How can a small helical protein hold a surface that is partly greasy and partly charged? The target is an acetyltransferase from Gammaproteobacteria, possibly one domain of a longer protein; enzymes of this family move acetyl groups from acetyl-CoA onto other molecules. The binder is a minibinder of 87 residues.

Target sequence: MVRAVEIKEALVTYQAIHHPMEKMFTVVLDQGHEAKVTYSQQGMVLHLDYSEVPEALRGKGYGGTMMEAVLHAIEQEGFKVVPECSYIKHYMDTHKDWAHLRAS

Starting binder sequence: DSREALRELKEAVLEQLEALDPKEPSKEKLDALHQTIARFAGANPSLRTARVMQVILSIFAMIDKVAKEGGDIRPEIEEIRRQLRAL

Computed backbone of the complex, before any changes:
């Protein structure tokens, strides 16, 4: 019982931290590197306008890691999303599990 | 129960507002307050009445002010408390 929960939490190692004052989410990756997603806010809708994976970690799948962590945090906090960054728009278009977060 | 959810929001927000230093409000406490109201609004779409949304948007605006200018947010705190009493 505890081991199954611990394994699941270990597999979800990358968690987004929400910084409402800075209008961003950060995801601590490996070796102290950090991804970020910035937004502008209209009520309960976040317009995701920029995302960045550090250059040292590009091409290794960390873009998906960043998106899964950030979208999970957004869902838990009750926001909806307008993807304005092209990478985020493409990600959500190709990952239908997140379609319910679109504000339209 | 809708009344219980609203009562719980009022209690949590009032407690969190009381804990703020109006002249130097803590980022951590403002982040927690933001999360409290965001989660309430997300979980309770049927409770997004004009009065409830006024409180929520006032809190978002207060946090934005701190991000731009810092404190003093005493006037904003007092206005939000007044709005909460009207719920």
């Amino acid at each position: 019982m505890v081991r199954a929960v611990e394994i699941k939490e270990a597999l979800v190692t990358y968690q987004a931290i929400h910084h409402p004052m800075e209008k961003m989410f950060t995801v601590v990756l490996d070796q102290g590197h950090e991804a970020k997603v910035t937004y502008s806010q209209q009520g309960m809708v976040l317009h995701l306008d920029y995302s960045e994976v550090p250059e040292a970690l590009r091409g290794k799948g960390y873009g998906g890691t960043m998106m899964e962590a950030v979208l999970h945090a957004i869902e838990q906090e009750g926001f909806k999303v307008v993807p304005e960054c092209s990478y985020i728009k493409h990600y959500m278009d190709t990952h239908k599990d997140w379609a319910h977060l679109r504000a339209s | 129960d809708s009344r219980e959810a609203l009562r719980e929001l009022k209690e949590a927000v009032l407690e969190q507002l009381e804990a703020l230093d109006p002249k130097e409000p803590s980022k951590e406490k403002l982040d927690a307050l933001h999360q409290t109201i965001a989660r309430f609004a997300g979980a309770n779409p049927s409770l997004r009445t004009a009065r409830v949304m006024q409180v929520i948007l006032s809190i978002f605006a207060m946090i934005d002010k701190v991000a731009k200018e810092g404190g003093d947010i005493r006037p904003e705190i007092e206005e939000i408390r007044r709005q909460l009493r009207a719920l």

The site on the target mixes several kinds of chemistry. Met21, Met44, Phe79 and Pro20 offer nonpolar surface, and Gly43 and Gly78 offer almost no side chain at all. Among them sit charged and polar groups: Lys23, Glu22, Glu77, Gln41, Gln76 and the histidines His18 and His19. A binder has to cover the greasy parts without stranding a charge or crowding a tight spot.

The starting binder meets this surface with two helices. From helix 2, Lys27 lies against the target's Met21 and pairs with the opposite charge of Glu22, Asp31 rests on Pro20, His34 covers Pro20 and Phe79, and Ala38 also meets Phe79. From helix 3, Leu57 sits on Gly43, Phe60 spans Gly43, Met44 and Phe79, Asp64 forms a salt bridge with Lys23, and Val66 and Ala67 lie on Met21.

Nothing here has been tested at the bench: the structures are computed, and each effect is called from how a structure prediction model scores the interface. The reference is the best design so far, and at first it is the starting binder.

### Design 1: p.Ala41Lys

Q: For my report I need a short answer, if you would be so kind: what is the expected effect of p.Ala41Lys on binding?

A: It is expected to diminish binding, and by a large margin, so the starting binder remains the reference. Ala41 is near the end of helix 2, where its small side chain only grazes the target's Met44. With Lys41 the model no longer places the binder on the target with confidence, so there are no new contacts to compare. A likely reason is that a long, charged side chain is a poor neighbor for nonpolar Met44.

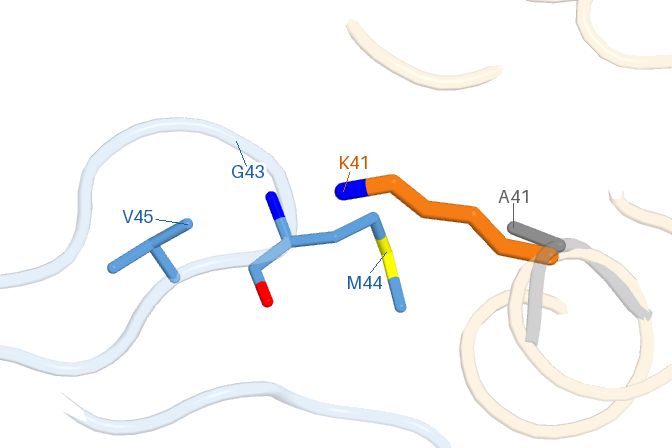
Close-up of p.Ala41Lys laid onto the earlier design's pose, with the old side chain in gray, the new one in orange and the target's Gly43, Met44 and Val45 in blue. The close-ups each come from a single predicted structure, whose polar contacts are dashed; only those that persist from model to model count as bonds in the text.

### Design 2: p.Phe60Thr

Q: Claim: the p.Phe60Thr variant is a better binder than the reference. Agree or disagree?

A: Disagree; it is predicted to bind worse, and the reference stays as it was. Phe60, on helix 3, covers the target's Gly43, Met44 and Phe79 with one broad aromatic ring. Thr60 gives up all three and makes only a faint contact with Gln41. Elsewhere, the binder's Ile63 gains packing on Met21, which does not appear to make up the loss. Threonine is probably too small and too polar to cover this greasy patch.

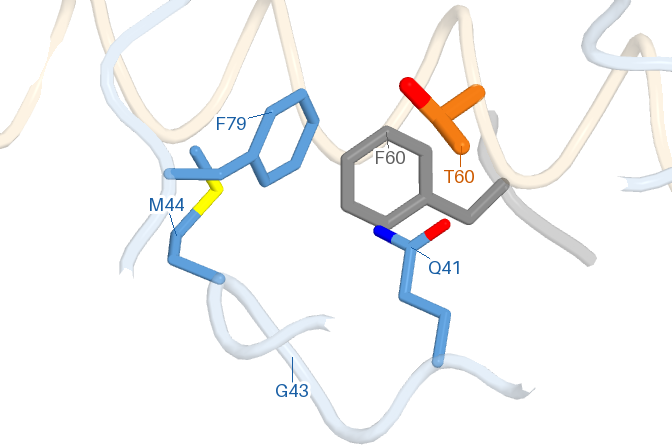
Close-up of p.Phe60Thr with the target's Gln41, Gly43, Met44 and Phe79.

### Design 3: p.His34Leu

Q: Before I put p.His34Leu on the order sheet, tell me: does it hurt binding to the target?

A: Yes, binding is predicted to suffer badly, and the starting binder is still the reference. His34 is in the middle of helix 2, resting on the target's Pro20 and Phe79. With Leu34 the model loses confidence in where the binder sits, so the new contacts cannot be read. Leucine is greasy enough for Pro20 and Phe79, but it lacks histidine's aromatic ring and polar character, and the loss of one or both may be what matters.

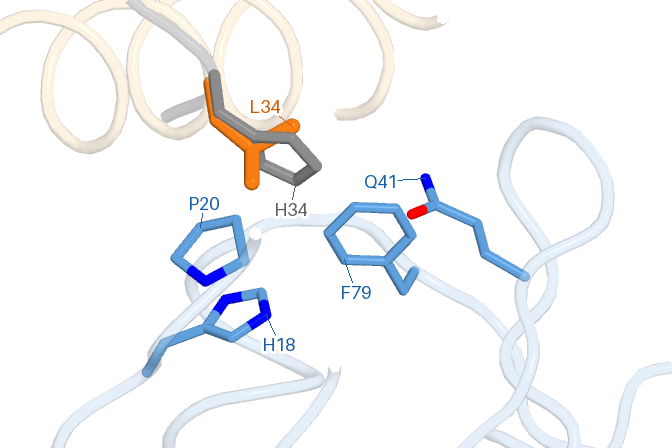
Close-up of p.His34Leu laid onto the earlier design's pose, with the target's His18, Pro20, Gln41 and Phe79.

### Design 4: p.Gln54Ala

Q: Tell me whether the p.Gln54Ala variant gains or loses affinity for the target.

A: Neither; affinity is predicted to be about unchanged, and the reference is kept. Gln54 is on helix 3 but has no lasting contact with the target, and Ala54 has none either. The likely explanation is simply that this side chain takes no part in the interface, so trimming it removes nothing the target could feel.

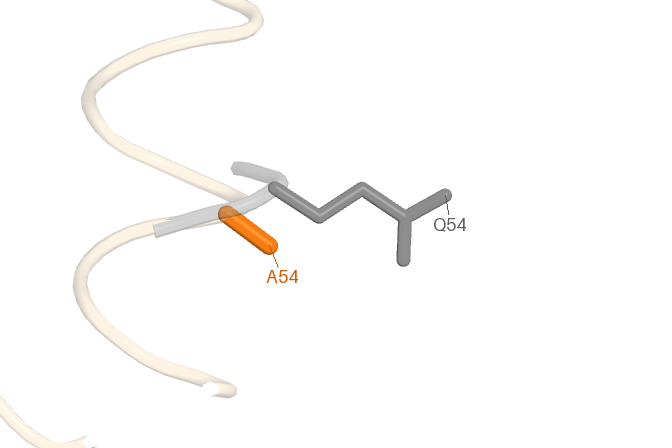
Close-up of p.Gln54Ala, where no target residue is close enough to be drawn.

### Design 5: p.Gln35Ile

Q: If p.Gln35Ile were the only difference from the reference, would binding remain the same?

A: No, it would be expected to increase, and this variant becomes the new reference. Gln35, on helix 2, has no steady partner on the target. Ile35 makes light contact with His18, Pro20 and Glu77. Nearby, the binder's Lys27 now also packs against Glu22, and the Asp31 side chain hydrogen-bonds to the backbone of Met21, though it sits close to the like charge of Glu22. Ala67 loses its packing on Met21. A nonpolar side chain probably suits the edge of Pro20 better than an unpartnered glutamine does.

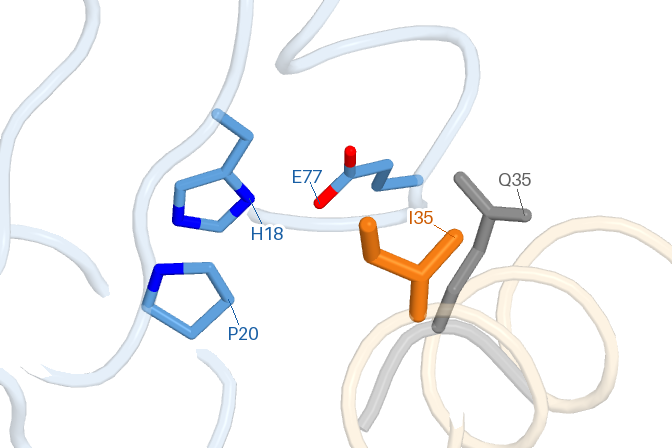
Close-up of p.Gln35Ile with the target's His18, Pro20 and Glu77.

### Design 6: p.Gly42Leu

Q: Could p.Gly42Leu give the binder a tighter hold on the target?

A: No, a much looser hold is predicted, so the design carrying Ile35 remains the reference. Gly42 is at the end of helix 2, lightly touching the target's Glu77 and Gly78. Once Leu42 is in place, the model offers no trustworthy placement of the binder. Glycine has no side chain, so the probable trouble is bulk pushed into a place where the two proteins come close together.

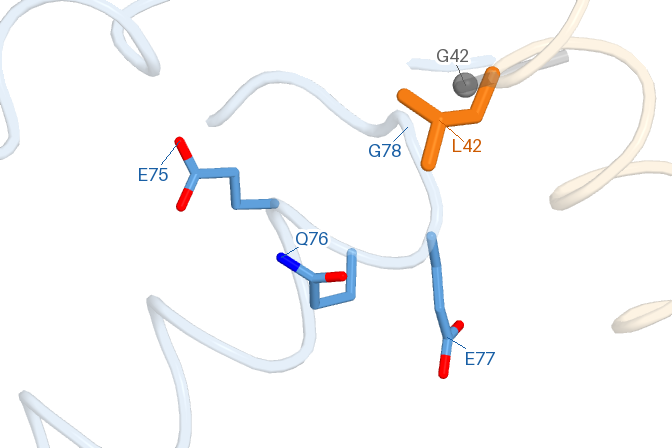
Close-up of p.Gly42Leu with the target's Glu75, Gln76, Glu77 and Gly78.

### Design 7: p.Gly42Glu

Q: For the same report, what is the expected effect of p.Gly42Glu on binding?

A: It is expected to diminish binding greatly, and the reference does not change. The starting point is again Gly42, with its slight contacts to the target's Glu77 and Gly78, and again the binder's position can no longer be predicted with confidence. Glu42 would bring a negative charge toward Glu77, which may add to the problem. Yet uncharged leucine fares badly here too, so added size is the simpler inference for both.

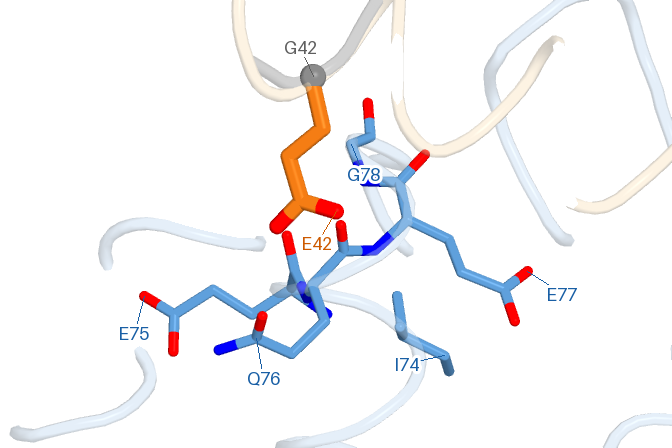
Close-up of p.Gly42Glu laid onto the earlier design's pose, with the target's Ile74, Glu75, Gln76, Glu77 and Gly78.

### Design 8: p.Asp31Leu

Q: Claim: the p.Asp31Leu variant is a better binder than the reference. Agree or disagree?

A: Disagree; the prediction is that it binds worse, and the reference holds its place. Asp31, on helix 2, rests on the target's Pro20, hydrogen-bonds to the backbone of Met21 and lies near the like charge of Glu22. Leu31 keeps only Pro20. Lys27 no longer packs on Glu22, nor Arg39 on Glu77. There are gains as well: His34 reaches His18 and hydrogen-bonds to Glu77, and Ala67 returns to Met21. A large greasy side chain may simply be out of place beside charged Glu22.

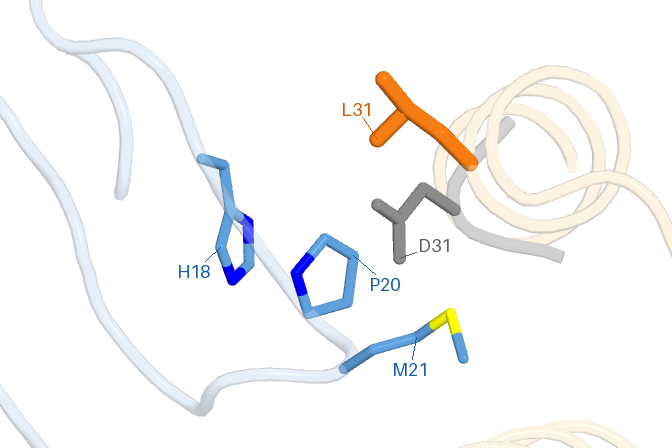
Close-up of p.Asp31Leu with the target's His18, Pro20 and Met21.

### Design 9: p.Asp31Glu/p.His34Tyr

Q: Before I put p.Asp31Glu/p.His34Tyr on the order sheet, tell me: does it hurt binding to the target?

A: No, the pair is predicted to help, and it becomes the new reference, with Ile35 still in place. Both positions are on helix 2. Glu31 keeps the acid, packs on the target's Pro20 and Met21 and stays near Glu22, but loses Asp31's hydrogen bond to the Met21 backbone. Tyr34 keeps Pro20 and Phe79 and adds His18 and Gln41, with a hydrogen bond to Gln41. Ala67 regains Met21, while Lys27 loses its packing on Glu22. Tyrosine's larger ring and hydroxyl plausibly suit this mixed patch, but the two substitutions arrive together, so neither can claim the gain.

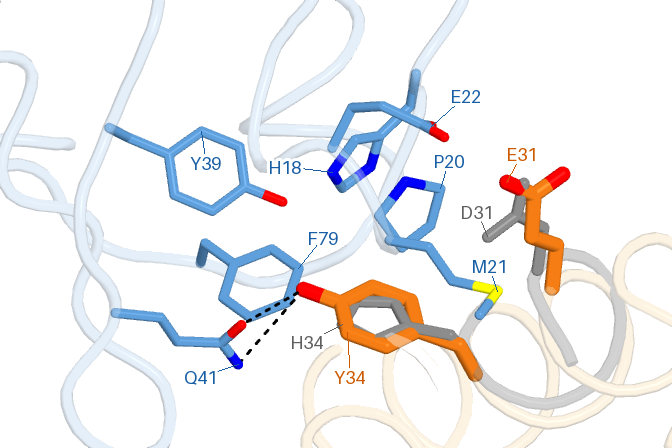
Close-up of p.Asp31Glu/p.His34Tyr with the target's His18, Pro20, Met21, Glu22, Tyr39, Gln41 and Phe79.

### Design 10: p.Ile63Val

Q: Tell me whether the p.Ile63Val variant gains or loses affinity for the target.

A: It is predicted to gain affinity, and it takes over as the reference. Ile63 is on helix 3 and makes only slight contact with the target's Met21; the slightly smaller Val63 does the same. The one visible change is on the other helix, where the Glu31 side chain now hydrogen-bonds to the backbone of Met21. How a trimmed side chain at 63 would bring that about is not clear, and the contacts do not fully explain the gain.

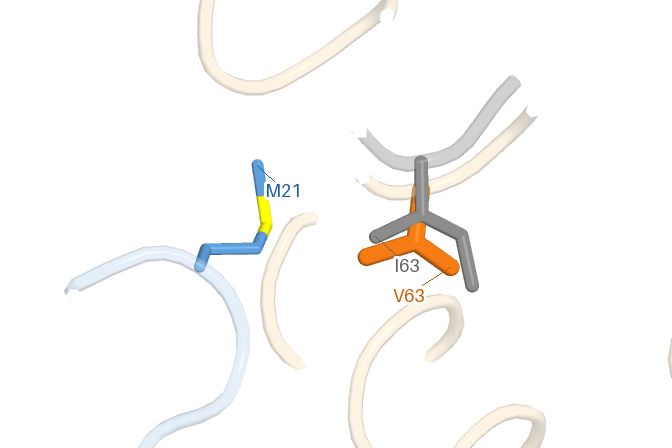
Close-up of p.Ile63Val with the target's Met21.

### Design 11: p.Arg39Leu

Q: If p.Arg39Leu were the only difference from the reference, would binding remain the same?

A: Yes, it would be expected to remain about the same, so the reference is not replaced. Arg39, on helix 2, lightly touches the target's Gln76 and Glu77. Leu39 packs more fully on both, but Phe60 on helix 3 loses its contact with Gly43. The gain and the loss may roughly cancel. Arginine's charge, though close to Glu77, forms no salt bridge in the model, so little seems to be lost with it.

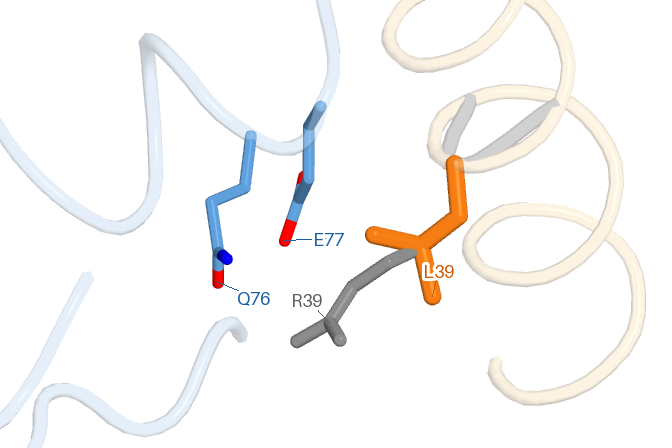
Close-up of p.Arg39Leu with the target's Gln76 and Glu77.

### Design 12: p.Glu31Ala

Q: Could p.Glu31Ala give the binder a tighter hold on the target?

A: No, the hold is predicted to stay similar, and Glu31 is retained in the reference. Glu31 packs on the target's Pro20 and Met21, hydrogen-bonds to the Met21 backbone and sits near the like charge of Glu22. Ala31 keeps only Pro20, and Lys27 loses its salt bridge with Glu22. In return, Ile35 packs on Pro20. Removing a negative charge from beside Glu22 may offset part of what is lost.

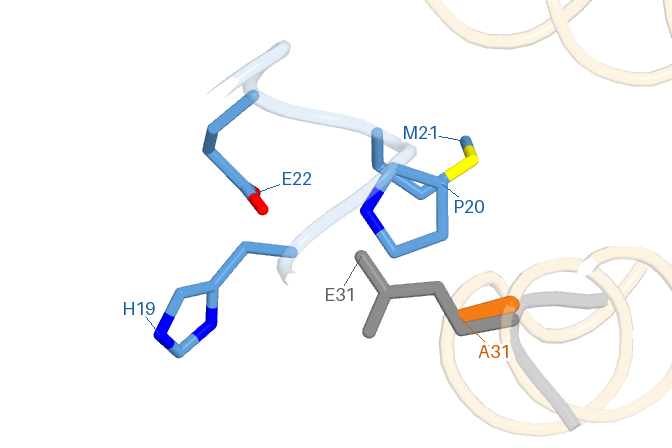
Close-up of p.Glu31Ala with the target's His19, Pro20, Met21 and Glu22.

### Design 13: p.Lys27Arg

Q: A short answer once more, please: what is the expected effect of p.Lys27Arg on binding?

A: It is expected to have essentially no effect, and the reference keeps Lys27. This residue, toward the start of helix 2, packs on the target's Met21 and forms a salt bridge with Glu22. Arg27 still packs on Met21, but the salt bridge is no longer seen. Since the positive charge remains near Glu22, some general attraction may persist even without a close pairing.

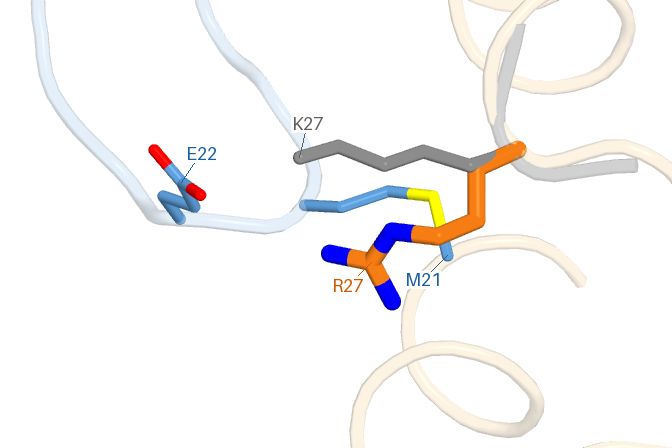
Close-up of p.Lys27Arg with the target's Met21 and Glu22.

### Design 14: p.Tyr34Arg

Q: Claim: the p.Tyr34Arg variant is a better binder than the reference. Agree or disagree?

A: Disagree; it is predicted to bind far worse, and Tyr34 stays in the reference. On helix 2, Tyr34 packs on the target's His18, Pro20 and Phe79 and hydrogen-bonds to Gln41. Arg34 keeps no steady contact, and the whole binder is placed differently. Arginine is polar and long, but it has no aromatic ring and carries a full charge, which probably makes it a poor cover for Pro20 and Phe79.

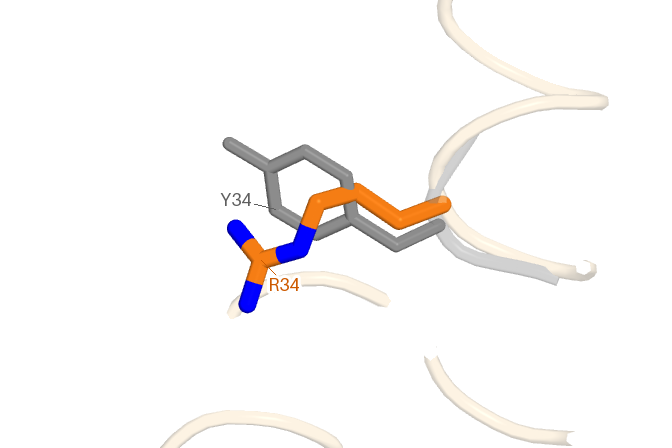
Close-up of p.Tyr34Arg with the old binder laid onto the new pose, where no target residue is close enough to be drawn.

### Design 15: p.Arg39Asn

Q: Before I put p.Arg39Asn on the order sheet, tell me: does it hurt binding to the target?

A: No, it is predicted to be essentially neutral, and the reference is unchanged. Arg39 on helix 2 has slight contacts with the target's Gln76 and Glu77, and the shorter, uncharged Asn39 has the same ones. Leucine is also tolerated here, which suggests that this spot asks for neither a charge nor a particular size.

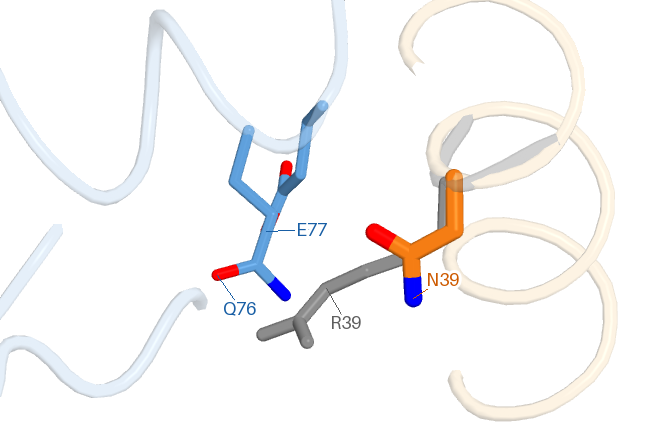
Close-up of p.Arg39Asn with the target's Gln76 and Glu77.

### Design 16: p.Leu57Phe

Q: Tell me whether the p.Leu57Phe variant gains or loses affinity for the target.

A: Neither; affinity is predicted to hold about level, and Leu57 remains in the reference. Leu57, on helix 3, packs on the target's Gly43. The larger Phe57 keeps that contact and adds Met44, while its neighbor Phe60 loses Gly43. The new ring may partly take over surface that Phe60 already covers, leaving little net change.

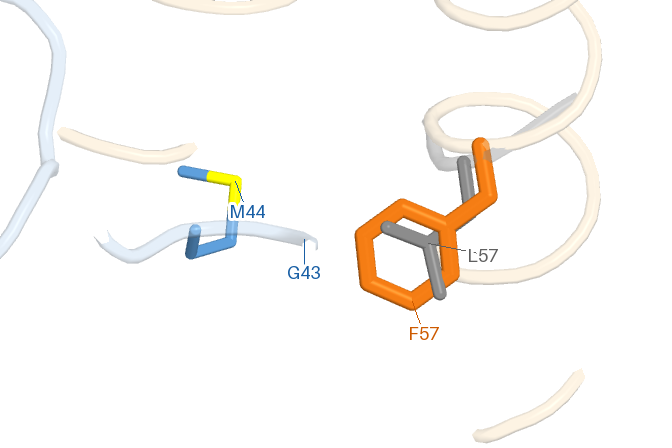
Close-up of p.Leu57Phe with the target's Gly43 and Met44.

### Design 17: p.Val66Ala

Q: If p.Val66Ala were the only difference from the reference, would binding remain the same?

A: Yes, it would be expected to stay about the same, and the reference stands. Val66 is on helix 3, packed on the target's Met21; the smaller Ala66 leaves only a light touch. Met21 is also covered by Lys27, Leu30, Glu31 and Ala67, so losing a little nonpolar surface here is probably affordable.

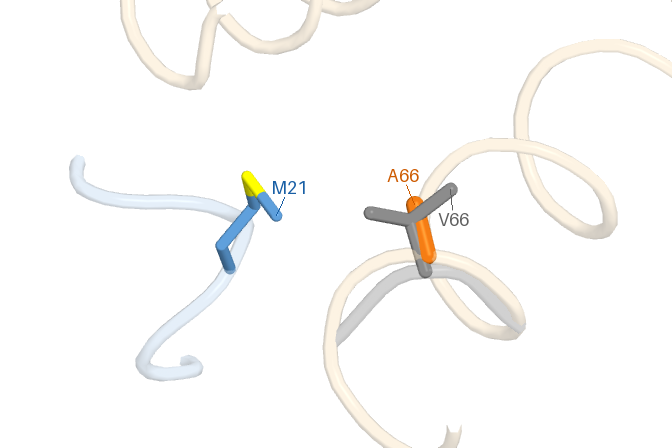
Close-up of p.Val66Ala with the target's Met21.

### Design 18: p.Leu30Arg

Q: Could p.Leu30Arg give the binder a tighter hold on the target?

A: No, a much looser hold is predicted, and the reference keeps Leu30. This helix 2 residue packs its greasy side chain on the target's Met21. Arg30 only grazes Met21, and the binder shifts on the surface. Glu31 loses its hydrogen bond to the Met21 backbone, Ala38 its packing on Glu77, and Phe60 its packing on Gly43. A long charged group is probably a poor replacement where a nonpolar one faces methionine.

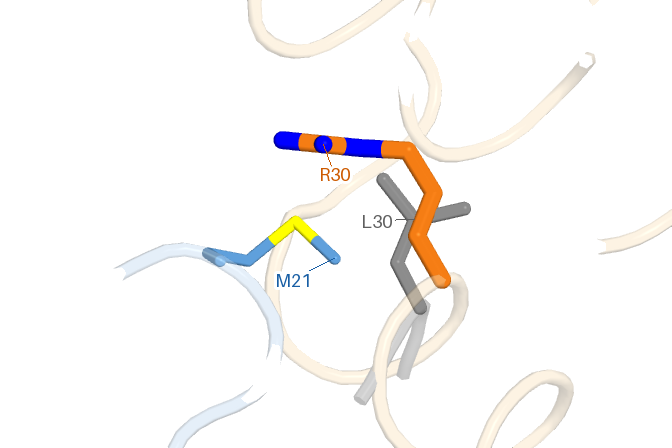
Close-up of p.Leu30Arg with the target's Met21.

### Design 19: p.Glu31Met

Q: And for the report's last line: what is the expected effect of p.Glu31Met on binding?

A: It is expected to diminish binding, so the reference is again unchanged. Like Ala31, Met31 keeps the target's Pro20 but gives up packing on Met21 and the hydrogen bond to its backbone, and Lys27 again loses its salt bridge with Glu22. Alanine is tolerated with those same losses, so they cannot be the whole story. As with leucine earlier, a large greasy side chain near Glu22 may be the difference.

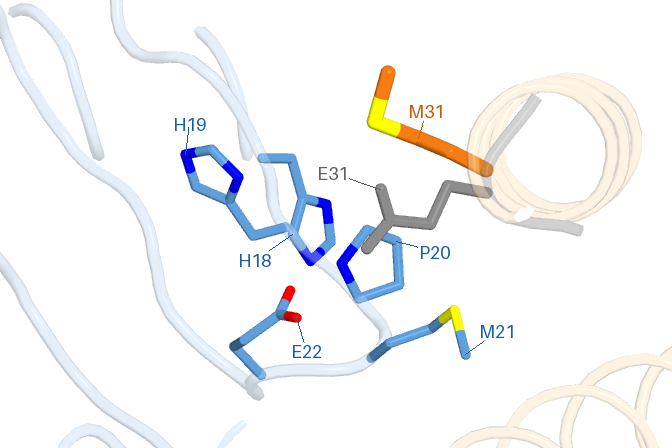
Close-up of p.Glu31Met with the target's His18, His19, Pro20, Met21 and Glu22.

### The design that stands at the end

The overall best is the design reached with p.Ile63Val. It carries p.Asp31Glu/p.His34Tyr/p.Gln35Ile/p.Ile63Val relative to the starting binder and is predicted to bind far better than it.

Final binder sequence: DSREALRELKEAVLEQLEALDPKEPSKEKLEALYITIARFAGANPSLRTARVMQVILSIFAMVDKVAKEGGDIRPEIEEIRRQLRAL

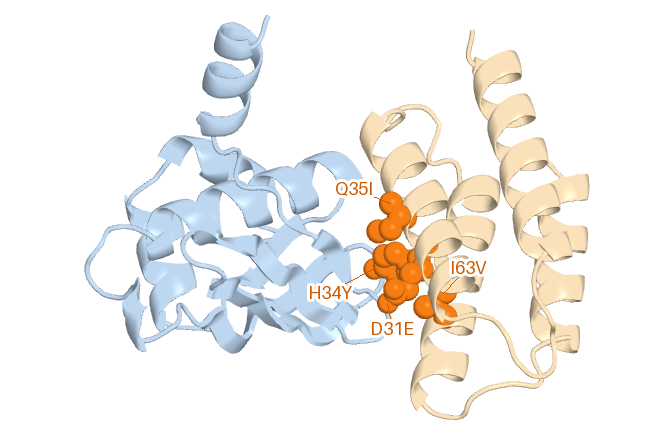
The whole final complex, with the target in pale blue, the binder in pale orange and the side chains that differ from the start as orange spheres.

### What this target wants from a binder

The predictions favor a greasy core with a few well-placed polar groups. On helix 3, position 60 wants a large aromatic side chain over the target's Gly43, Met44 and Phe79; threonine is too little. Position 57 accepts leucine or phenylalanine. On helix 2, position 30 wants a nonpolar side chain against Met21, not arginine.

Position 34 is the most exacting. Histidine and tyrosine keep the binder in place, while leucine and arginine lose it, which favors an aromatic ring with some polarity, able to meet Pro20, Phe79 and Gln41. Tyrosine's own advantage remains unproven, because it came together with Glu31. Position 31 does well with an acid and tolerates alanine, but large greasy side chains are predicted to weaken binding. At position 35, isoleucine is favored over glutamine.

Some places need restraint. Position 42 is best left as glycine, since both leucine and glutamate are predicted to be very costly, and position 41 should stay small rather than take a lysine. Others are forgiving: 39, 54 and 66 tolerate the changes tried, and at 27 arginine does about as well as lysine. Valine at 63 is favored, though the contacts do not show clearly why.